Reading a nanobody interface on a DUF5615 domain-containing protein, one swap at a time

The surface covered here is a mixed patch on a DUF5615 domain-containing protein from Deinococcus. Part of it is helix, part is loop, and the very start of the chain lies along one edge. Greasy and aromatic side chains sit close to acidic ones, so a binder has to satisfy both. The binder is a nanobody, a single antibody domain that reaches its target mainly through three loops, CDR1, CDR2 and CDR3. Structures and binding outcomes alike were computed, not measured, so every effect on binding below is a prediction.

Target sequence: MNPHGYLLDENLSPRLRLGFAEEWRVVHARELGDQPTDLALWEYARAERLVLVTKDADFTDMALLQGHPPPWVVRLHCGNLRARDMRLFLEAHWQTVEARLPECGVINVYPDRVEGLILAAGP
Starting nanobody sequence: QVQLVETGGGLVQAGGSLRLSCATSGFTISFRGMGWYRQAPGKERELVASILSNGNTNYADSVKGRFTISRDNAKNTISLEMNSLKPDDTAVYYCNIRNAFGNPSGNWGQGTQVTVSS

Computed backbone of the complex, before any changes:
Amino acid sequence: MNPHGYLLDENLSPRLRLGFAEEWRVVHARELGDQPTDLALWEYARAERLVLVTKDADFTDMALLQGHPPPWVVRLHCGNLRARDMRLFLEAHWQTVEARLPECGVINVYPDRVEGLILAAGP
Amino acid sequence: QVQLVETGGGLVQAGGSLRLSCATSGFTISFRGMGWYRQAPGKERELVASILSNGNTNYADSVKGRFTISRDNAKNTISLEMNSLKPDDTAVYYCNIRNAFGNPSGNWGQGTQVTVSS
Repeated sequence: MNPHGYLLDENLSPRLRLGFAEEWRVVHARELGDQPTDLALWEYARAERLVLVTKDADFTDMALLQGHPPPWVVRLHCGNLRARDMRLFLEAHWQTVEARLPECGVINVYPDRVEGLILAAGP
Repeated sequence: QVQLVETGGGLVQAGGSLRLSCATSGFTISFRGMGWYRQAPGKERELVASILSNGNTNYADSVKGRFTISRDNAKNTISLEMNSLKPDDTAVYYCNIRNAFGNPSGNWGQGTQVTVSS
């Protein structure tokens, strides 16, 4: 049960897709419309089996409530980085992020560590 | 810990075929992208072919239609079938991880020499 690609949240630069290897499907939120709702992004990522890359805690909350992927959520705890520094931040951690997939439904990426969470089926 | 062992290289005439194999240990390839790379004398190592964990593949333009990458997750191996070989394909061939940002790990095997005579 492997992810098929990535969905970048609207708060992330569309230019980040240029850092991803070309064989990966990478979709930016703006491709789904002007100001899509969090639910619309969630349902698209779920249906398309995507990893939702975001800075927003709301998608983490949605993952905990659903209790299983898809989608997977990668939450970035990096603040506002310039484009070069954002790419470097992602590149520095992505081997570890991938080591947590597909098992972890939520992966938190900090400047100094990566923490994965295996989602339990709901209560 | 991580080990990558390439085999199957050799000397072949132009137009011939070879099949390379990469045995991996210290990690499971089932959830990782993998790639074949090559390095000719005096050149930088370059990606030749890649295969994602979902089975999607990509090839360098110079080898499209001639080379086929495959994976066997149960045996923890990847392979490269090389057909219609040309002298320009002469290089040491390596396998490695290829993450979503196109980066290999820093841990390389010894590689396997492929030499194509004209």

Residues are numbered sequentially along each chain, not by an antibody scheme. On the target, F20, L90 and W94 formed a greasy area with G19 and E91 beside it. E23 and W24 lay in a loop, Q95 and E98 on a helix, and N2, P3 and H4 at the chain start. In the starting nanobody, CDR3 did much of the work: F101 sat in the greasy area, A100 lay against Y6, F20 and W24 of the target and paired with A21 backbone to backbone, and R98 formed a salt bridge with E23. CDR2 added S50, L52 and N58 around E23 and W24, while F31 of CDR1 touched N2 and P102. Each mutant below was built on the parent sequence, meaning the best design up to that point.

1. The first mutant carried one swap, I29V, in CDR1. It was predicted to weaken binding greatly, so the starting design remained the parent sequence. I29 had no steady contact with the target, and valine is only a slightly smaller greasy side chain. Even so, the modelled mutant did not settle into a well-defined arrangement on the target. The contacts do not explain so large a loss from so mild a change.

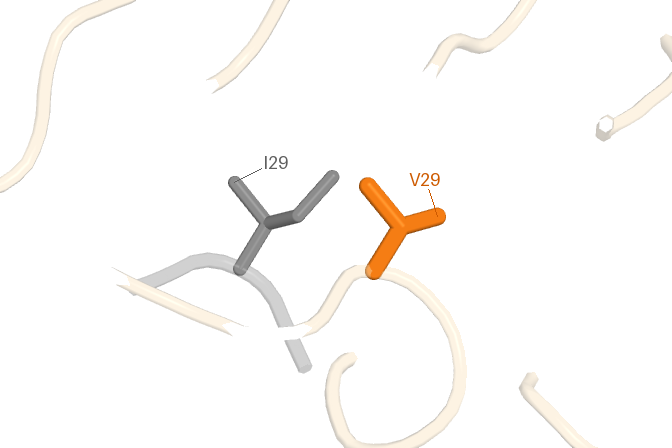
Close-up of I29V, with the old side chain in gray and the new one in orange; target residues would be blue, but none is close enough to be drawn. Dashes in these pictures mark polar contacts in a single prediction; a bond that most other predictions lack is treated as absent in the text.

2. The next mutant made the single swap N54H in CDR2. Predicted affinity rose, and N54H was carried forward into the parent sequence. N54 had only grazed the target's H4, whereas H54 lay against both H4 and W24. F31 of the binder lost its contact with N2 in exchange. A likely reason for the gain is that histidine's larger aromatic ring offered more surface to the target's own aromatic side chains.

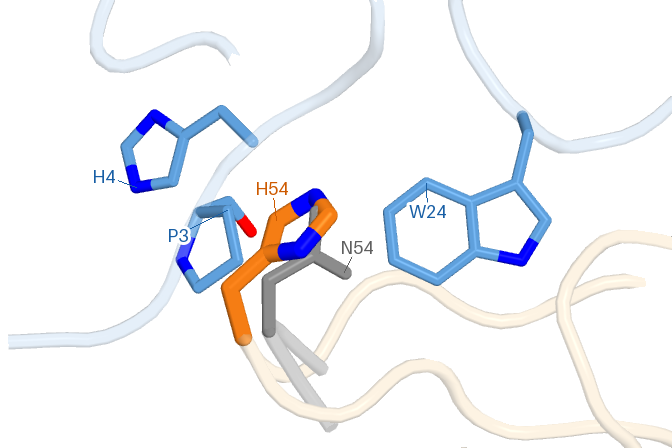
Close-up of N54H beside P3, H4 and W24 of the target.

3. This mutant combined F31L in CDR1 with R98E and N99T in CDR3. The combination was predicted to weaken binding greatly, and the parent sequence stood. Before the swaps, F31 touched the target's P102, R98 formed a salt bridge with E23, and N99 lay against Q95. Afterwards no reliable placement of the binder emerged. R98E probably hurt, since it replaced a positive charge with a negative one facing the acidic E23, but the three swaps were not separated.

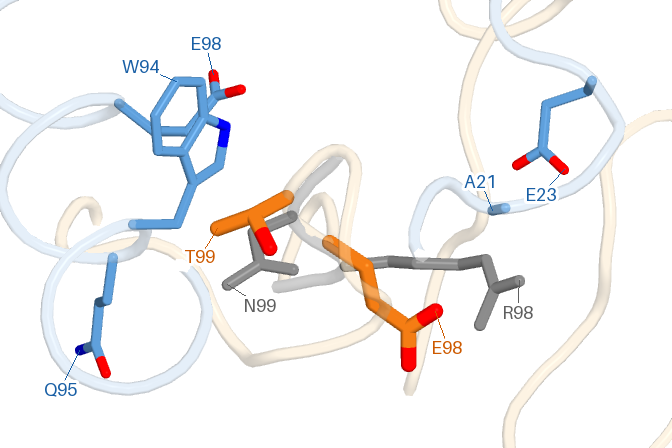
Close-up of R98E and N99T, with A21, E23, W94, Q95 and E98 of the target.

4. Here G33A in CDR1 was paired with N99S in CDR3. Predicted affinity rose, and both swaps joined the parent sequence. G33 had made no steady contact, while A33 lay against the target's W24. At position 99, packing on Q95 gave way to a hydrogen bond between S99 and E98. Nearby, R98 also came to rest on W24, and F101 reached L16. The added methyl group of alanine plausibly helped by touching the tryptophan, though the pair cannot be split into separate contributions.

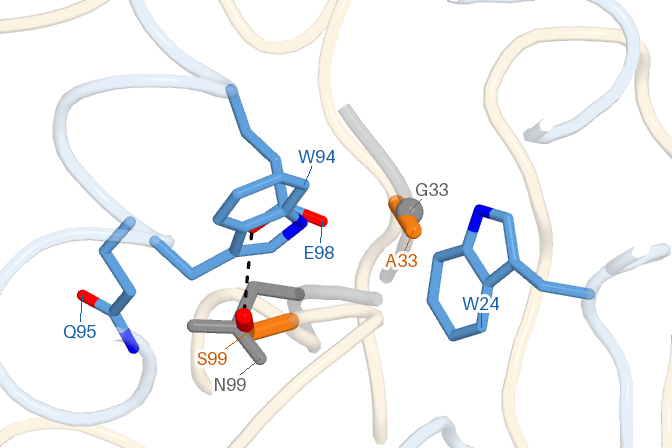
Close-up of G33A and N99S, with W24, W94, Q95 and E98 of the target.

5. Three swaps came together in this mutant: H54Y in CDR2, and A100M and F101W in CDR3. It was predicted to weaken binding greatly and was not carried forward. In the parent sequence, the side chain of H54 hydrogen-bonded to the backbone of the target's N2, A100 lay close to Y6 and W24, and F101 filled the greasy area around F20, L90 and W94. The mutant gave no dependable model of these contacts. All three new side chains were larger, so crowding is a reasonable suspicion, but no single swap can be blamed.

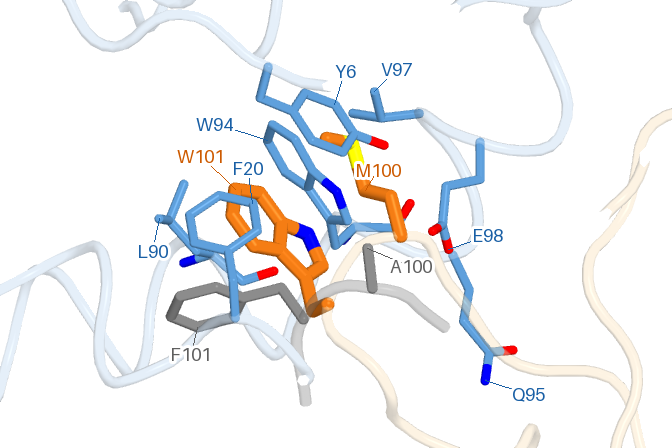
Close-up of A100M and F101W, laid onto the earlier design's pose, with Y6, F20, L90, W94, Q95, V97 and E98 of the target.

6. The mutant A100W tested one CDR3 position alone. It was predicted to weaken binding greatly, leaving the parent sequence as it was. A100 had been closely held: it touched Y6 and W24 of the target, paired with A21 backbone to backbone, and used its own backbone to hydrogen-bond to E98. With tryptophan there, the model lost a definite binding arrangement. The probable cause is size, because a very bulky side chain replaced a tiny one where the backbone ran close to the target.

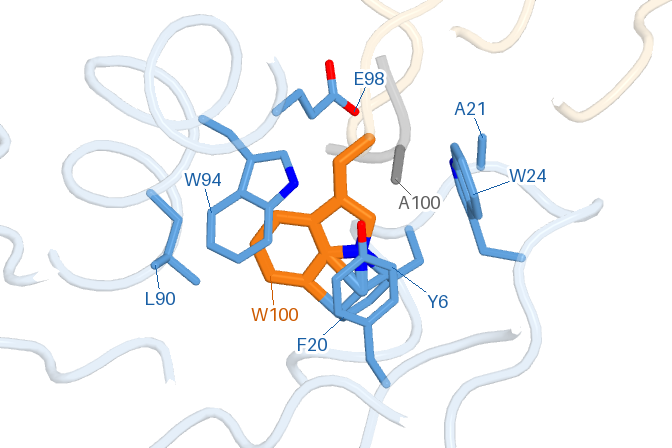
Close-up of A100W, with Y6, F20, A21, W24, L90, W94 and E98 of the target.

7. This mutant joined L52W in CDR2 to F101Y in CDR3. Binding was predicted to weaken greatly, and neither swap was kept. L52 had packed on the target's W24, and F101 had sat among L16, G19, F20, R87, L90, E91 and W94. Neither contact survived in a model that could be trusted. Tryptophan added bulk at 52, while tyrosine brought a polar hydroxyl to a largely greasy area; either might have contributed, and the test does not say which.

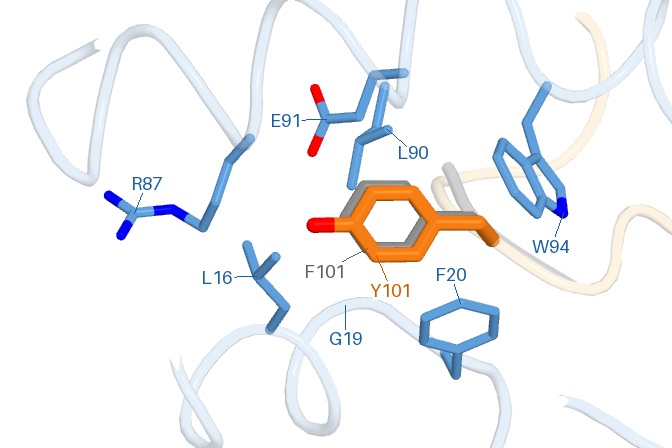
Close-up of F101Y, with L16, G19, F20, R87, L90, E91 and W94 of the target.

8. The swaps T28N in CDR1 and F101M and N103R in CDR3 were made together. This mutant was predicted to strengthen binding, and all three swaps entered the parent sequence. Position 28 had no steady contact before or after. M101 kept to G19, F20, L90, E91 and W94 but let go of L16 and R87. R103 gained a hydrogen bond from its backbone to the target's Q95. Methionine is greasy like phenylalanine, which fits its acceptance at 101, but the gain belongs to the set.

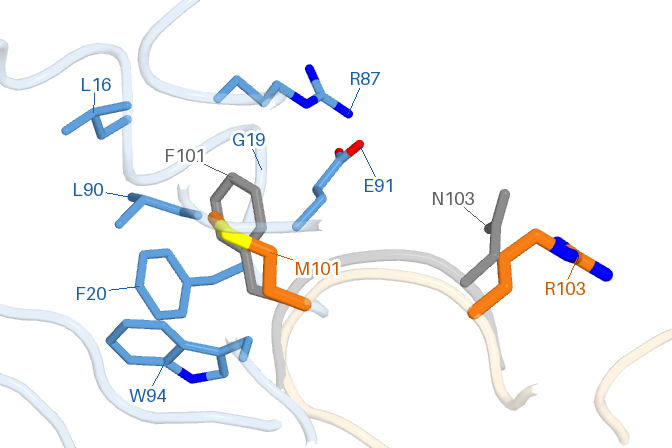
Close-up of F101M and N103R, with L16, G19, F20, R87, L90, E91 and W94 of the target.

9. This mutant held H54N in CDR2 together with R98G and G102F in CDR3. Predicted affinity fell steeply, so the parent sequence was unchanged. H54 had rested on the target's H4, R98 had bridged to E23 while lying on W24, and G102 had only brushed E91. The modelled complex no longer had a defined interface. Loss of the charge at 98 is a plausible contributor, since glycine cannot form a salt bridge with E23, although the other two swaps may also have mattered.

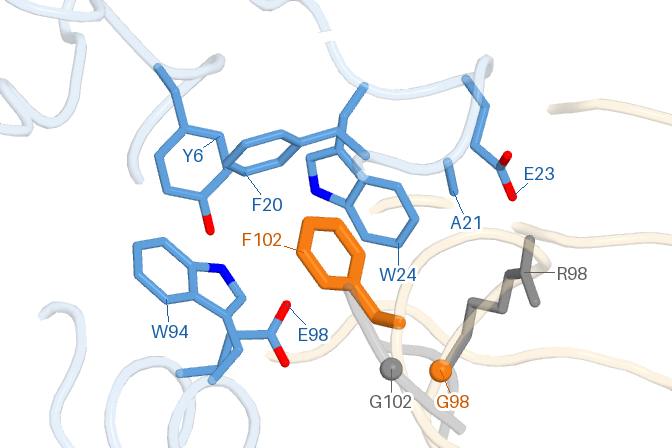
Close-up of R98G and G102F, laid onto the earlier design's pose, with Y6, F20, A21, E23, W24, W94 and E98 of the target.

10. A single CDR2 swap, S50H, was tried next. It was predicted to weaken binding greatly, and S50 stayed in the parent sequence. The contacts looked harmless: S50 had hydrogen-bonded to the target's E23, and H50 kept that bond while also packing on the same residue. This is a useful warning that a contact list can look as good as before, or better, while the prediction worsens. Nothing in the listed contacts explains the drop.

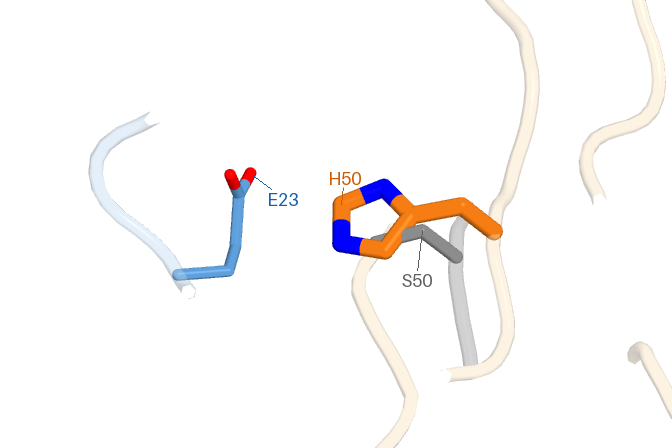
Close-up of S50H beside E23 of the target.

11. The next mutant brought together L52T and H54D in CDR2 and S99N in CDR3. Its predicted affinity was far lower, and none of the swaps was adopted. T52 still touched E23 and W24 of the target, and D54 still touched H4. At 99, however, the serine's hydrogen bond to E98 and packing on Q95 were replaced by faint contacts. R32 also left E98, and R98 left W24. The weakened contact at 99 may be part of the reason, but the three swaps were not tested apart.

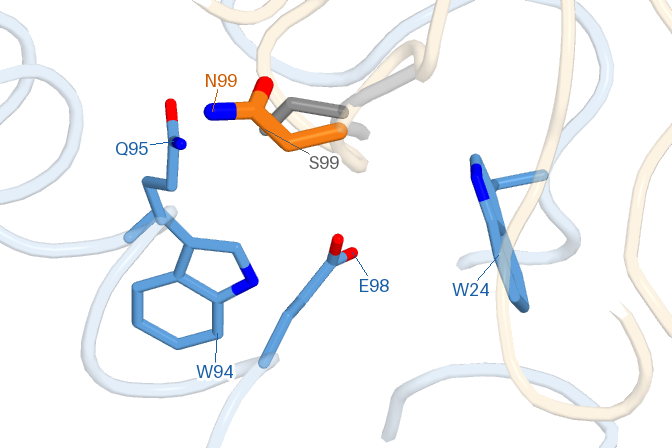
Close-up of S99N, with W24, W94, Q95 and E98 of the target.

12. Three CDR3 swaps, R98W, A100V and G102I, made up this mutant. It was predicted to weaken binding greatly, and the parent sequence remained in place. R98 had been bridged to E23 and laid against W24, A100 had held A21 and E98 through its backbone, and G102 had made only a passing contact with E91. No firm model of the mutant's interface resulted. Tryptophan is uncharged, so the salt bridge to E23 could not form; that probably cost something, alongside whatever the other swaps did.

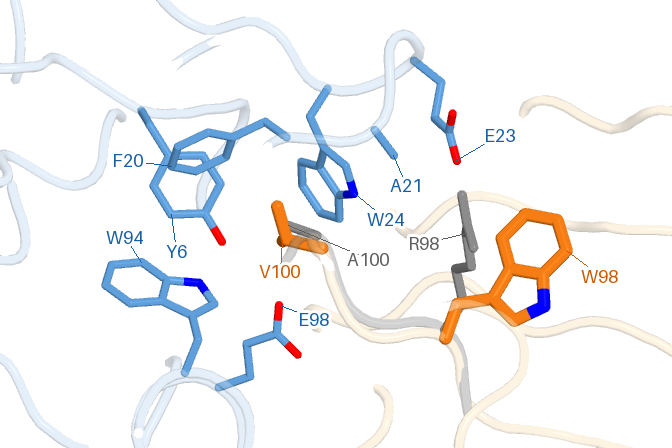
Close-up of R98W and A100V, with Y6, F20, A21, E23, W24, W94 and E98 of the target.

13. This mutant combined S53E in CDR2 with S99R and A100V in CDR3. Binding was again predicted to weaken greatly, and the swaps were dropped. S53 had packed on the target's N2, S99 had hydrogen-bonded to E98 and touched Q95, and A100 had lain against W24 while its backbone held A21 and E98. The mutant yielded no settled pose. Arginine's charge might have suited E98, but its length may have been too much for a place occupied by small serine. The combination leaves that open.

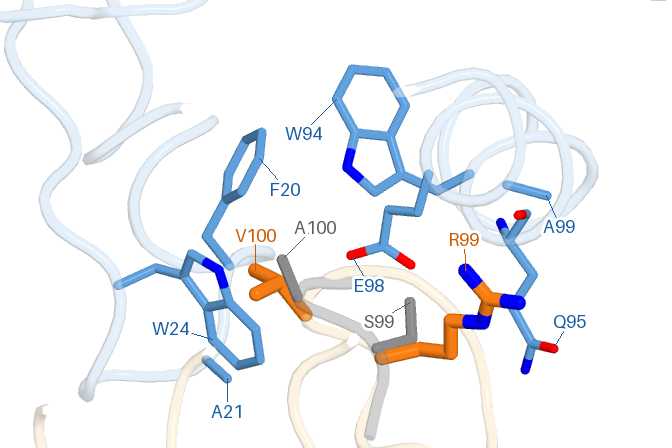
Close-up of S99R and A100V, laid onto the earlier design's pose, with F20, A21, W24, W94, Q95, E98 and A99 of the target.

14. S99E and M101T, both in CDR3, were tested as a pair. The mutant was predicted to weaken binding greatly and did not replace the parent sequence. E99 bonded to and packed on the target's Q95, but its negative charge now sat close to that of E98. T101 touched only W94, where M101 had also reached G19, F20, L90 and E91. R103 gained a salt bridge with E91, yet lost its backbone bond to Q95. Charge repulsion and lost greasy contact both offer sensible explanations.

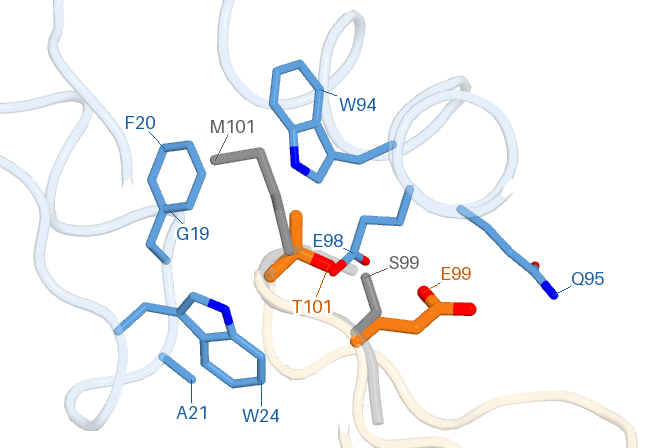
Close-up of S99E and M101T, with G19, F20, A21, W24, W94, Q95 and E98 of the target.

15. R32T in CDR1 and M101E in CDR3 were changed together. Predicted affinity dropped sharply, and the parent sequence was retained. R32 had packed on the target's E98 and formed a salt bridge with it, while M101 had occupied the greasy area around F20, L90 and W94. The mutant's placement could not be modelled with confidence. One swap removed a charge that matched E98, and the other put a charge among greasy side chains near the acidic E91. Both are likely liabilities, but they were not isolated.

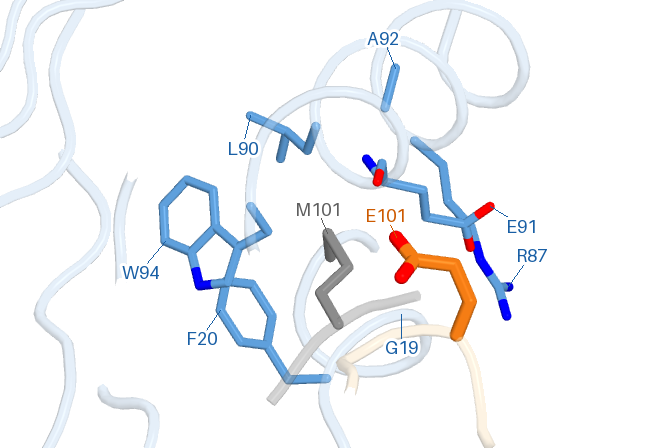
Close-up of M101E, laid onto the earlier design's pose, with G19, F20, R87, L90, E91, A92 and W94 of the target.

16. This mutant paired I29V in CDR1 with M101I in CDR3. It was predicted to strengthen binding, and both swaps passed into the parent sequence. V29, like I29, had no steady contact. I101 kept F20, L90, E91 and W94 of the target but gave up G19. Elsewhere, R32 reached A99, and the side chain of H54 hydrogen-bonded to the backbone of P3. Isoleucine kept position 101 greasy, which fits the surroundings. I29V had failed alone in the starting design, so its effect seems to depend on context, and its share here is unknown.

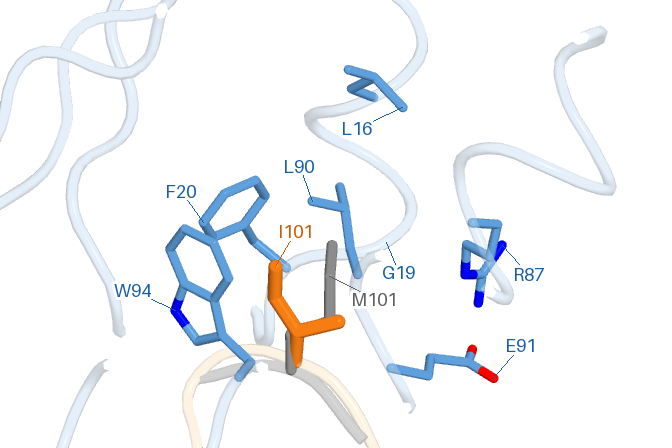
Close-up of M101I, with L16, G19, F20, R87, L90, E91 and W94 of the target.

17. S53K in CDR2 and P104Y in CDR3 formed the next mutant. It was predicted to weaken binding, though less severely than many earlier failures, and the parent sequence was kept. There were new contacts: the side chain of K53 bonded to the backbone of the target's E98, Y104 packed on Q95, and S105 bonded to Q95. Against these, R32 lost E98, H54 lost its bond to P3, and R103 lost its bond to Q95. The losses may have outweighed the gains, but the contacts alone do not settle it.

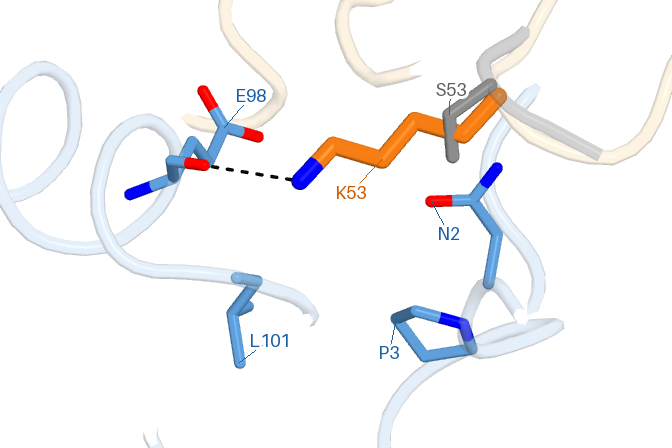
Close-up of S53K, with N2, P3, E98 and L101 of the target.

18. The single swap S30T was made in CDR1. Predicted affinity was essentially unchanged, so the parent sequence was left alone. S30 had used its backbone to hydrogen-bond to the target's N2, and T30 did the same. Serine and threonine are both small and carry a hydroxyl, and the bond did not rely on the side chain, which fits the flat result.

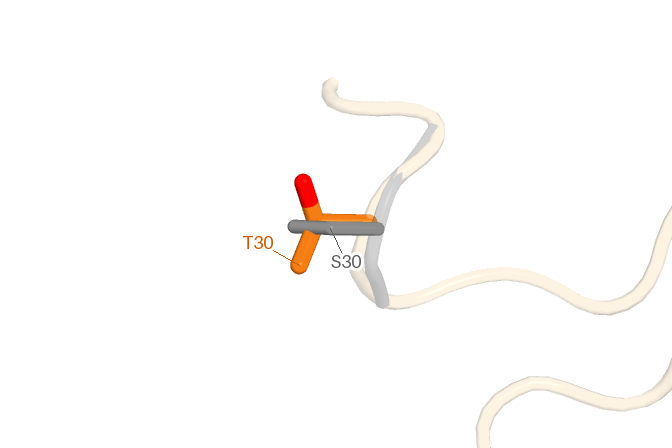
Close-up of S30T; no target residue is close enough to be drawn.

The best design was therefore the parent sequence that emerged from the I29V/M101I mutant. Compared with the starting nanobody it carried T28N, I29V, G33A, N54H, N99S, F101I and N103R, and its predicted affinity was far higher.

Final nanobody sequence: QVQLVETGGGLVQAGGSLRLSCATSGFNVSFRAMGWYRQAPGKERELVASILSHGNTNYADSVKGRFTISRDNAKNTISLEMNSLKPDDTAVYYCNIRSAIGRPSGNWGQGTQVTVSS

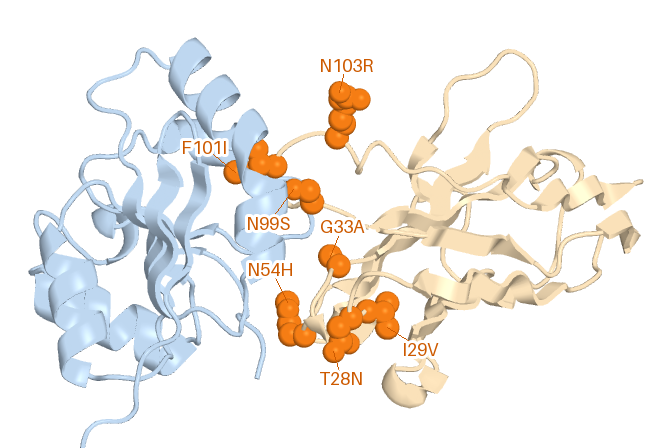
The whole final complex, with the target in pale blue, the binder in pale orange, and the side chains that differ from the start as orange spheres.

What this target wants from a binder, as far as the predictions go, is a close-fitting CDR3 supported by CDR1 and CDR2. At position 101, facing F20, L90 and W94 of the target, they favor a greasy side chain of moderate size: methionine and then isoleucine appeared in improved mutants, while tryptophan, tyrosine, threonine and glutamate appeared in weakened ones, always with other swaps. Position 100 is best left as alanine. Tryptophan failed there on its own, and methionine and valine failed in combinations.

Position 98 favors arginine, which can pair with E23 and lie on W24; glutamate, glycine and tryptophan all came with large predicted losses, though never alone. Position 99 favors small, polar serine next to E98. Threonine, asparagine, arginine and glutamate fared badly in company, and a negative charge there is a particular risk. R32 also suits acidic E98, but its replacement was tested only alongside M101E.

In CDR2, histidine at 54 has the clearest support, because N54H improved the prediction by itself. S50 should be kept, even though the contacts do not show why histidine failed there. L52 packs on W24, and both mutants that changed it lost ground, again with other swaps present. Alanine at 33 is favored as a small contact with W24, with the caution that it arrived together with N99S. Position 30 tolerates serine or threonine, since its bond to N2 comes from the backbone.

The broad advice is to match the acidic residues with well-placed positive charge, keep the greasy area greasy, and avoid bulk where CDR3 runs close to the target. New contacts are not enough on their own: S50H and S53K/P104Y both gained some, and both were predicted to bind less well.